Side-chain substitutions in a minibinder against ribonuclease VapC

The surface that this binder covered on the bacterial ribonuclease VapC was built mostly from helices. It combined a patch of aromatic and aliphatic side chains with charged residues and a loop bearing a proline and an arginine. The binder was a helical miniprotein of 81 residues. None of the designs was made or assayed, and all structures and binding effects were predicted by computation.

Target sequence: MRVVFADAAYWIALWNPRDAMHERALAVAARLGSAAVVTTQVVLFEALNFMAGMGEFRRLFAARMVRDLEDNPDLEIVPQTDAQFRSAVERYADRPDQRWGLTDCASFLLMEQRNITEALTHDRDFEQAGFTALLRRGQ

Starting binder sequence: LTKDEKFFLKNINEIYDVLDKLDNYDYAERIKIVKQLIKKVSGLIVILINSPPVVFLRWFKAALIQLKKRLEKRKRKEDAQ

Structure prediction before any mutation:
């Protein structure tokens, strides 16, 4: 069964029609079929924080979406643990040659541990880390 | 994009154009506008019932209903002043 990782850029694009990648995110989402989706609490923190200043409706919509994700059996939200945090900080320190944020480091570690190679994102950092960025490969 | 996806995106963007201007109105008018948007989204759900965007539209409608309820609460508080 296909498993893909969902980054904050995907959630922001999907849930905000004003995002430059909105149409791309919808098209990719429609083609996922029965794929299982993995995301993290930290990714959702980033997505909702980014949307927090976009008005009451988008705030209410995003909060509702997180509740619906929690009830979806084909989607996993990985909780943040102390061990994951420390490992992410180590990865962050080990790659001073890269501009990867801490959330990205945590995401890359999770993807490696789970053998997930495809990410719902348009962020180049995922390609630089050796993953496929599904929103960047337009048809 | 499919014809259904193009239709969906056009309509959802028009709805967001209205939502972005909602603060220009008093609570009574905001409630009226949101009711009209709920009706429009309900119609889109019917048209697109067998298309992938219908799940997004159901979520979108639920959020509009929540917004309407919050505006109604604010109007009741304002009227009690």
């Amino acid at each position: 069964m296909r498993v893909v990782f969902a980054d904050a850029a995907y959630w922001i694009a999907l849930w905000n029609p004003r995002d430059a990648m909105h149409e791309r995110a919808l098209a990719v989402a429609a083609r996922l079929g029965s794929a299982a989706v993995v995301t993290t609490q930290v990714v959702l923190f980033e997505a909702l924080n980014f949307m927090a200043g976009m008005g009451e409706f988008r705030r209410l919509f995003a909060a509702r979406m997180v509740r619906d994700l929690e009830d979806n059996p084909d989607l996993e939200i990985v909780p943040q643990t102390d061990a994951q945090f420390r490992s992410a900080v180590e990865r962050y320190a080990d790659r001073p040659d890269q501009r990867w944020g801490l959330t990205d480091c945590a995401s890359f570690l999770l993807m490696e541990q789970r053998n997930i190679t495809e990410a719902l994102t348009h962020d180049r950092d995922f390609e630089q880390a050796g993953f496929t960025a599904l929103l960047r490969r337009g048809q | 994009l499919t014809k259904d996806e193009k239709f969906f995106l056009k309509n959802i963007n028009e709805i967001y154009d209205v939502l972005d201007k909602l603060d220009n109105y008093d609570y009574a008018e905001r409630i009226k506008i949101v009711k009209q948007l709920i009706k429009k989204v309900s119609g889109l759900i019917v048209i697109l019932i067998n298309s992938p965007p219908v799940v997004f539209l159901r979520w979108f409608k639920a959020a509009l209903i929540q917004l309407k309820k919050r505006l109604e609460k604010r109007k009741r508080k304002e009227d009690a002043q």

In the starting model, the binder's first helix lay against the target's loop residues Pro17 and Arg18 and the helix carrying Glu23 and Leu26. Its third helix covered target Phe57, Leu60, Phe61 and Met65, with target Glu56 and Asp68 at either end. Each variant was made from the working design, the best sequence up to that point, and compared with it.

The binder's third helix received the substitution Arg70→Asn, and the predicted outcome for binding was essentially no change. Arginine had formed a salt bridge with target Glu56 and rested against target Leu60, whereas the shorter asparagine hardly reached either. The salt bridge apparently contributed little in this setting, as is common for ion pairs that compete with water. The working design kept Arg70.

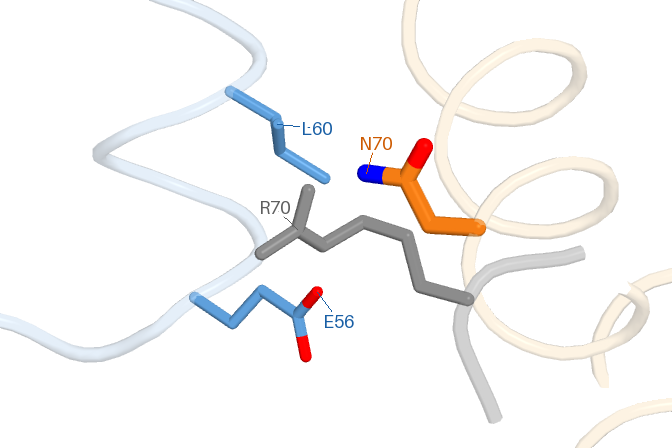
Binder Arg70→Asn is shown beside target Glu56 and Leu60, with the old side chain in gray, the new one in orange and the target's residues in blue. Here and below, any dashes link polar atoms that lie close in one sampled model; the description keeps to bonds found in a majority of the models.

The Leu64→Val substitution, also in the third helix, hurt predicted binding severely. Leucine had packed against target Phe57, and with valine the binder could not be placed on the target with confidence. Valine is shorter and branches at its β-carbon, which suits a helix less well. Lost reach toward the aromatic ring, a less stable helix or both may have been responsible, and Leu64 stayed.

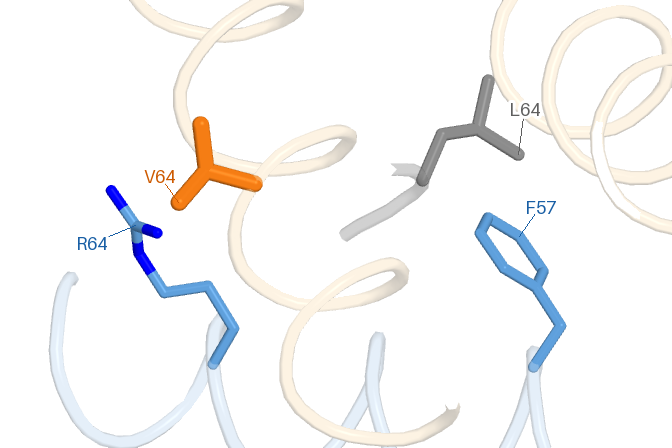
Binder Leu64→Val is shown near target Phe57 and Arg64, with the variant laid onto the earlier design's pose.

For the Asp17→Trp variant, predicted affinity fell relative to the working design. In the first helix, aspartate had formed a salt bridge with target Arg18. The variant gave no reliable binding geometry, so the cause was uncertain, but a bulky indole may have been hard to accommodate beside this charged loop. The substitution was dropped.

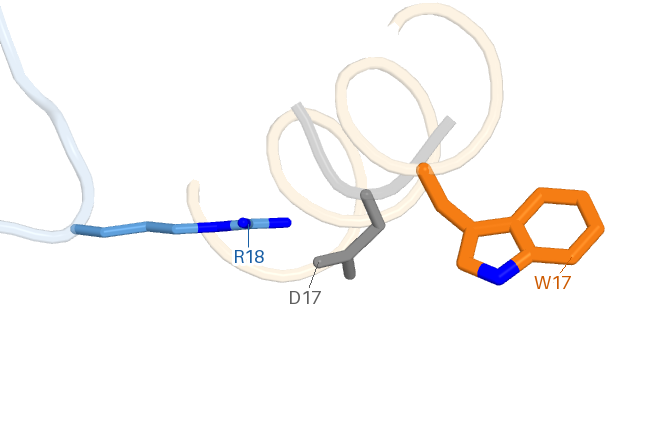
Binder Asp17→Trp is shown beside target Arg18.

Leu67→Ile was introduced into the third helix, and the computed result was a decline in binding. Isoleucine touched target Glu56, Phe57 and Leu60, just as leucine had. Elsewhere, binder Phe56 even gained contact with target His22, and binder Trp59 with target Leu14. The contacts therefore did not explain the decline, although β-branching may have spoiled the fit or strained the helix. Leu67 was retained.

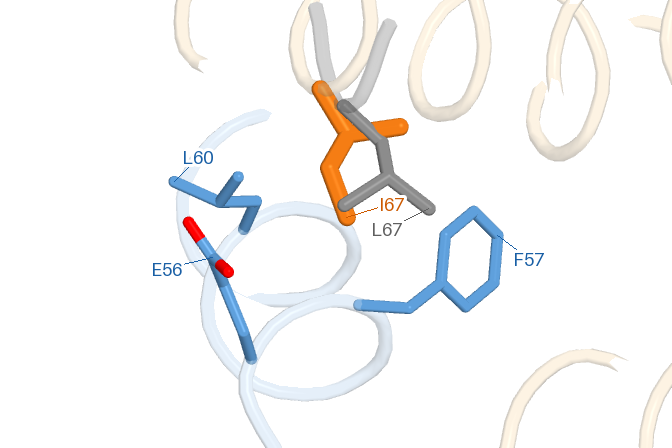
Binder Leu67→Ile is shown with target Glu56, Phe57 and Leu60.

The Ile12→Glu substitution in the first helix helped predicted binding greatly. Isoleucine had touched only target Pro17. Glutamate preserved that contact while also lying against target His22 and hydrogen bonding to it, which suggested that the site suited a side chain with a nonpolar stem and a polar tip. The wider interface shifted too: binder Leu1 met target Ala27, binder Glu5 formed a salt bridge with target Arg31, and binder Phe56 traded target Phe61 for target Leu14. This variant became the working design.

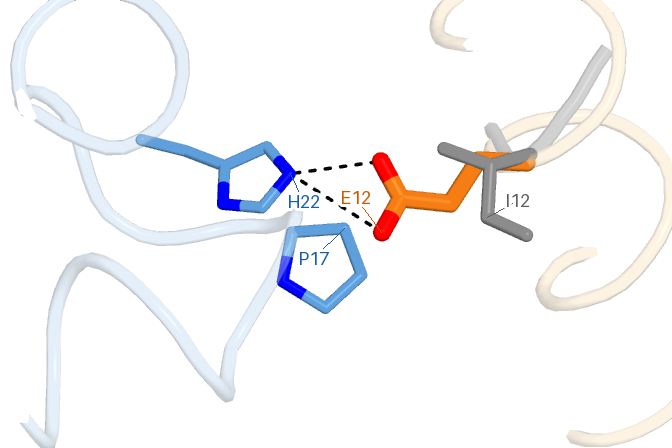
Binder Ile12→Glu is shown with target Pro17 and His22.

For the Leu9→His variant, expected affinity fell sharply. In the working design, this first-helix leucine lay against target Glu23 and Leu26; with histidine, no dependable model of the complex emerged. A flat, polar imidazole was probably a poor replacement for an aliphatic side chain against the target's leucine. Leu9 was kept.

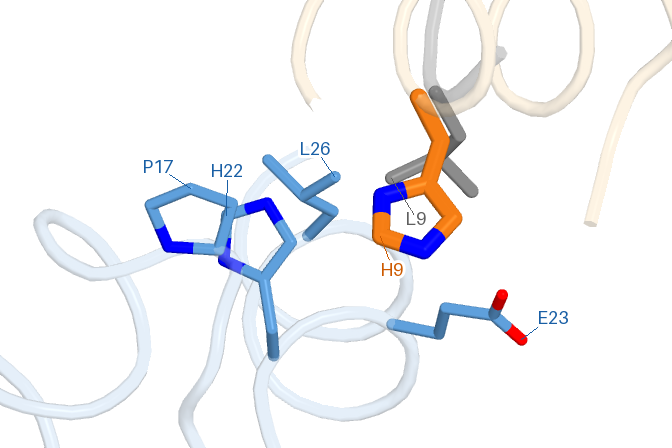
Binder Leu9→His is shown among target Pro17, His22, Glu23 and Leu26.

Arg70→Asn was made again, now in the binder carrying Glu12, and the predicted outcome was an improvement. In this background, arginine touched target Leu60 but had no salt bridge to target Glu56, while asparagine formed a hydrogen bond to that glutamate. The substitution thus supplied a polar interaction where earlier it had removed one, perhaps because Glu12 had altered how the binder sat. A result obtained in one background need not hold in another. Asn70 was carried forward.

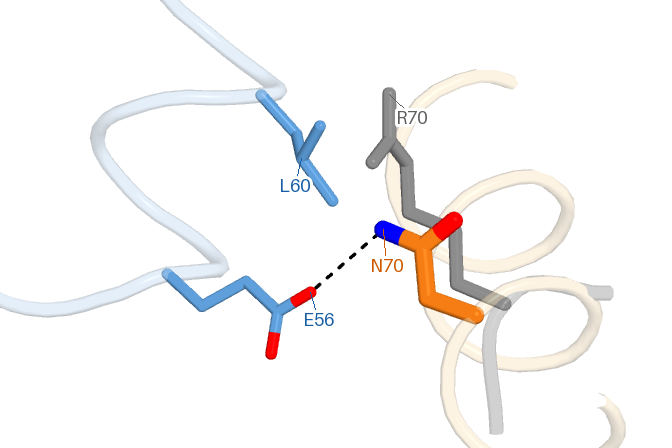
Binder Arg70→Asn is shown with target Glu56 and Leu60.

The Asp17→Gln substitution was about neutral for modelled binding. The first helix lost this residue's salt bridge to target Arg18, and glutamine found no lasting contact in its place. That ion pair seemed dispensable, possibly because binder Asp20 also paired with the same arginine. By inference, the earlier trouble with tryptophan arose from its bulk or hydrophobicity more than from the lost charge. Asp17 remained.

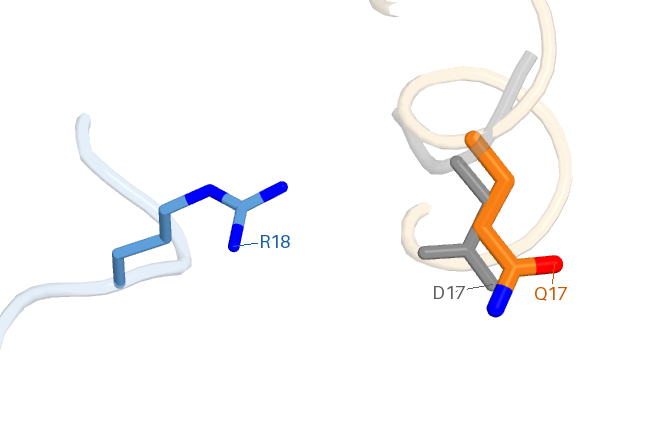
Binder Asp17→Gln is shown beside target Arg18.

For the Phe60→Met variant, computed affinity rose above that of the working design. Both side chains extended from the third helix to target Phe57 and Phe61, so the contacts alone did not account for the gain. Flexible methionine may have conformed to the target's rings better than another rigid ring could. Met60 joined Glu12 and Asn70 in the working design.

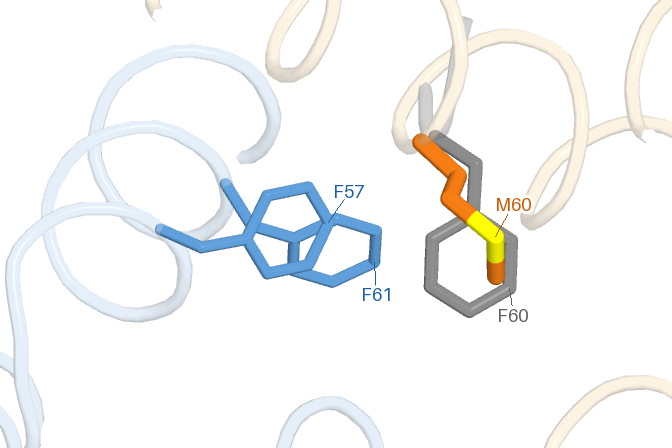
Binder Phe60→Met is shown with target Phe57 and Phe61.

The substitution Ala63→Gln was made in the third helix, and predicted binding declined. Alanine had sat against target Phe57, Leu60 and Phe61; glutamine kept these neighbours and also reached target Arg64. However, binder Pro52, Trp59 and Ala62 lost their respective contacts with target Ala30, Asp68 and Arg64. A long side chain ending in an amide may have been costly in such hydrophobic surroundings, and it was not adopted.

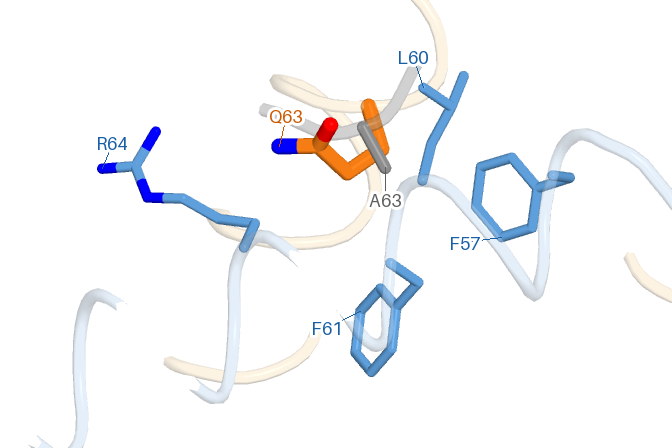
Binder Ala63→Gln is shown among target Phe57, Leu60, Phe61 and Arg64.

The Ala63→Val substitution made little difference to predicted binding. Valine touched the same target residues as glutamine had, and the same contacts disappeared elsewhere. Those losses alone could therefore not explain the glutamine result. More likely the site tolerated a compact nonpolar group better than a longer polar one. With no clear gain from valine, Ala63 stayed.

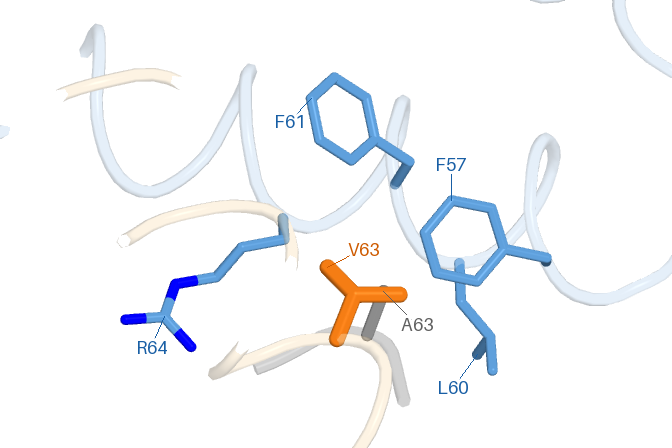
Binder Ala63→Val is shown among target Phe57, Leu60, Phe61 and Arg64.

For the Asn70→Lys variant, modelled affinity fell. The hydrogen bond to target Glu56 gave way to packing against target Leu60, and binder Trp59 no longer packed against target Asp68. Despite its positive charge, lysine formed no salt bridge with the glutamate, much like arginine in the Glu12 background. The short amide appeared better matched to the geometry, and Asn70 was retained.

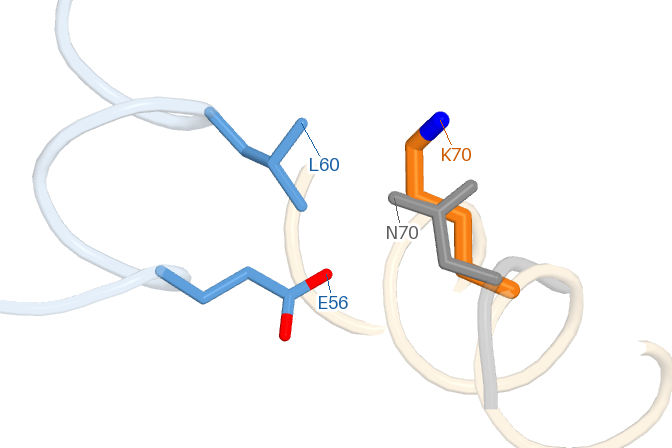
Binder Asn70→Lys is shown with target Glu56 and Leu60.

The first helix received Asn13→Gly, with no appreciable change in predicted binding. Asparagine had hydrogen bonded to target Arg18, which glycine only grazed. As with binder Asp17, an individual polar link to this arginine seemed to be worth little. The working design kept Asn13.

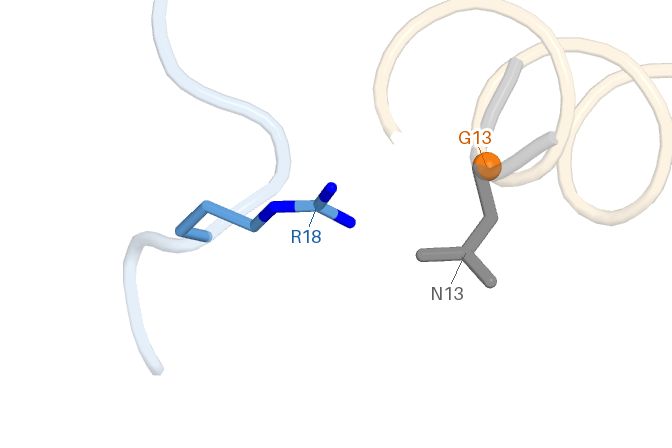
Binder Asn13→Gly is shown beside target Arg18.

The Glu12→Lys substitution hurt computed binding badly. Lysine still lay against target Pro17 and His22, but the hydrogen bond to the histidine was gone. Binder Asn13 also lost its hydrogen bond to target Arg18, and binder Phe56 shifted from target Leu14 and Leu26 to target His22 and Phe61. The lysine side chain cannot accept a hydrogen bond, and its positive charge may also have been unwelcome near the arginine-bearing loop. Glu12 stayed.

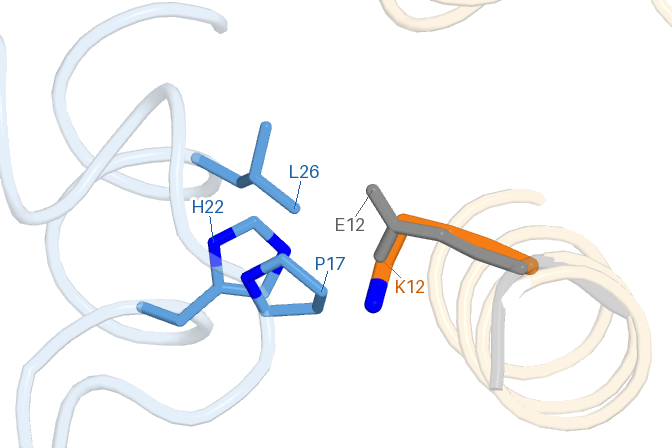
Binder Glu12→Lys is shown with target Pro17, His22 and Leu26.

For the Glu12→Gln variant, predicted affinity stayed roughly level. Glutamine reproduced both the packing against target Pro17 and His22 and the hydrogen bond to the histidine. Taken with the isoleucine and lysine results, this suggested that the position needed a hydrogen-bond acceptor of suitable length more than a negative charge. The working design continued with glutamate.

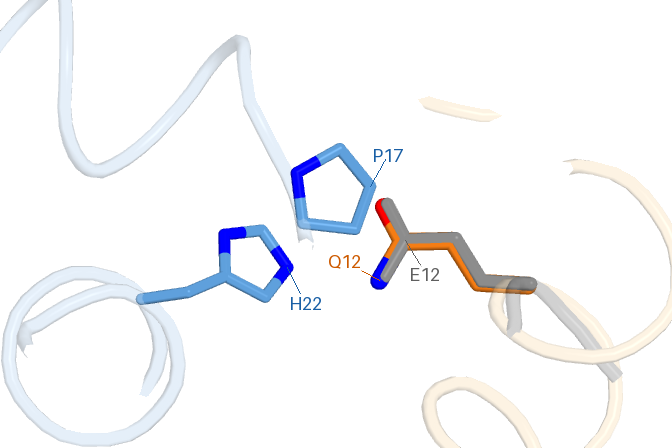
Binder Glu12→Gln is shown with target Pro17 and His22.

Trp59→Ala was introduced into the third helix, and the predicted outcome for binding was an improvement. Tryptophan had contacted target Phe61, Met65 and Asp68 and hydrogen bonded to the aspartate; alanine kept only the contacts with Phe61 and Met65. Meanwhile, binder Phe56 gained contact with target Met65, and binder Leu67 lost touch with target Leu60. The contacts offered no clear explanation, though removing the large ring may have let the helix settle more comfortably. Ala59 was adopted.

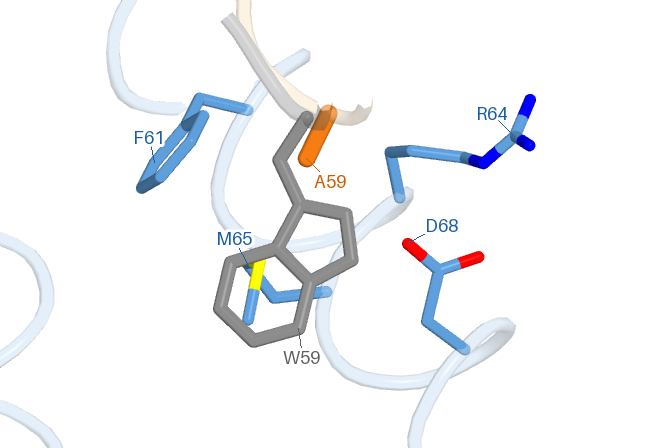
Binder Trp59→Ala is shown with target Phe61, Arg64, Met65 and Asp68.

The best design of the series carried Ile12→Glu + Trp59→Ala + Phe60→Met + Arg70→Asn. It ranked far above the starting binder in predicted binding, and its interface was modelled with confidence.

Final binder sequence: LTKDEKFFLKNENEIYDVLDKLDNYDYAERIKIVKQLIKKVSGLIVILINSPPVVFLRAMKAALIQLKKNLEKRKRKEDAQ

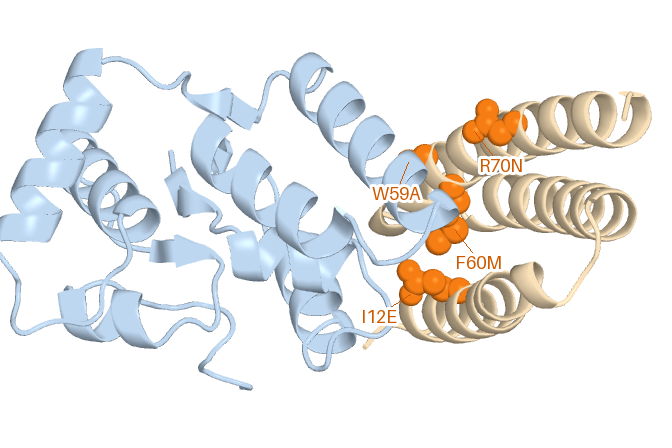
The whole final complex is shown with the target in pale blue, the binder in pale orange and the side chains that differ from the start as orange spheres.

Against the target's hydrophobic patch around Phe57 and Phe61, the predictions favored nonpolar side chains of particular shapes on the binder's third helix: leucine at 64 and 67, methionine over phenylalanine at 60, alanine or valine at 63, and alanine over tryptophan at 59. On the first helix, they favored leucine at 9, against target Glu23 and Leu26, and glutamate or glutamine at 12, hydrogen bonded to target His22. Once the binder carried Glu12, asparagine at 70 was the preferred partner for target Glu56. The links from binder positions 13 and 17 to target Arg18 could each be given up singly. Binder Tyr16, Asp20 and Arg74 also contacted the target in the final model, but were never varied.

The predictions argued against valine at binder position 64, histidine at 9, and lysine or isoleucine at 12 most strongly. They also disfavored isoleucine at 67, tryptophan at 17, glutamine at 63 and, alongside Glu12, a long basic side chain at 70. Overall, they favored well-fitting aliphatic packing and a well-placed hydrogen bond to target His22 over added bulk or positive charge.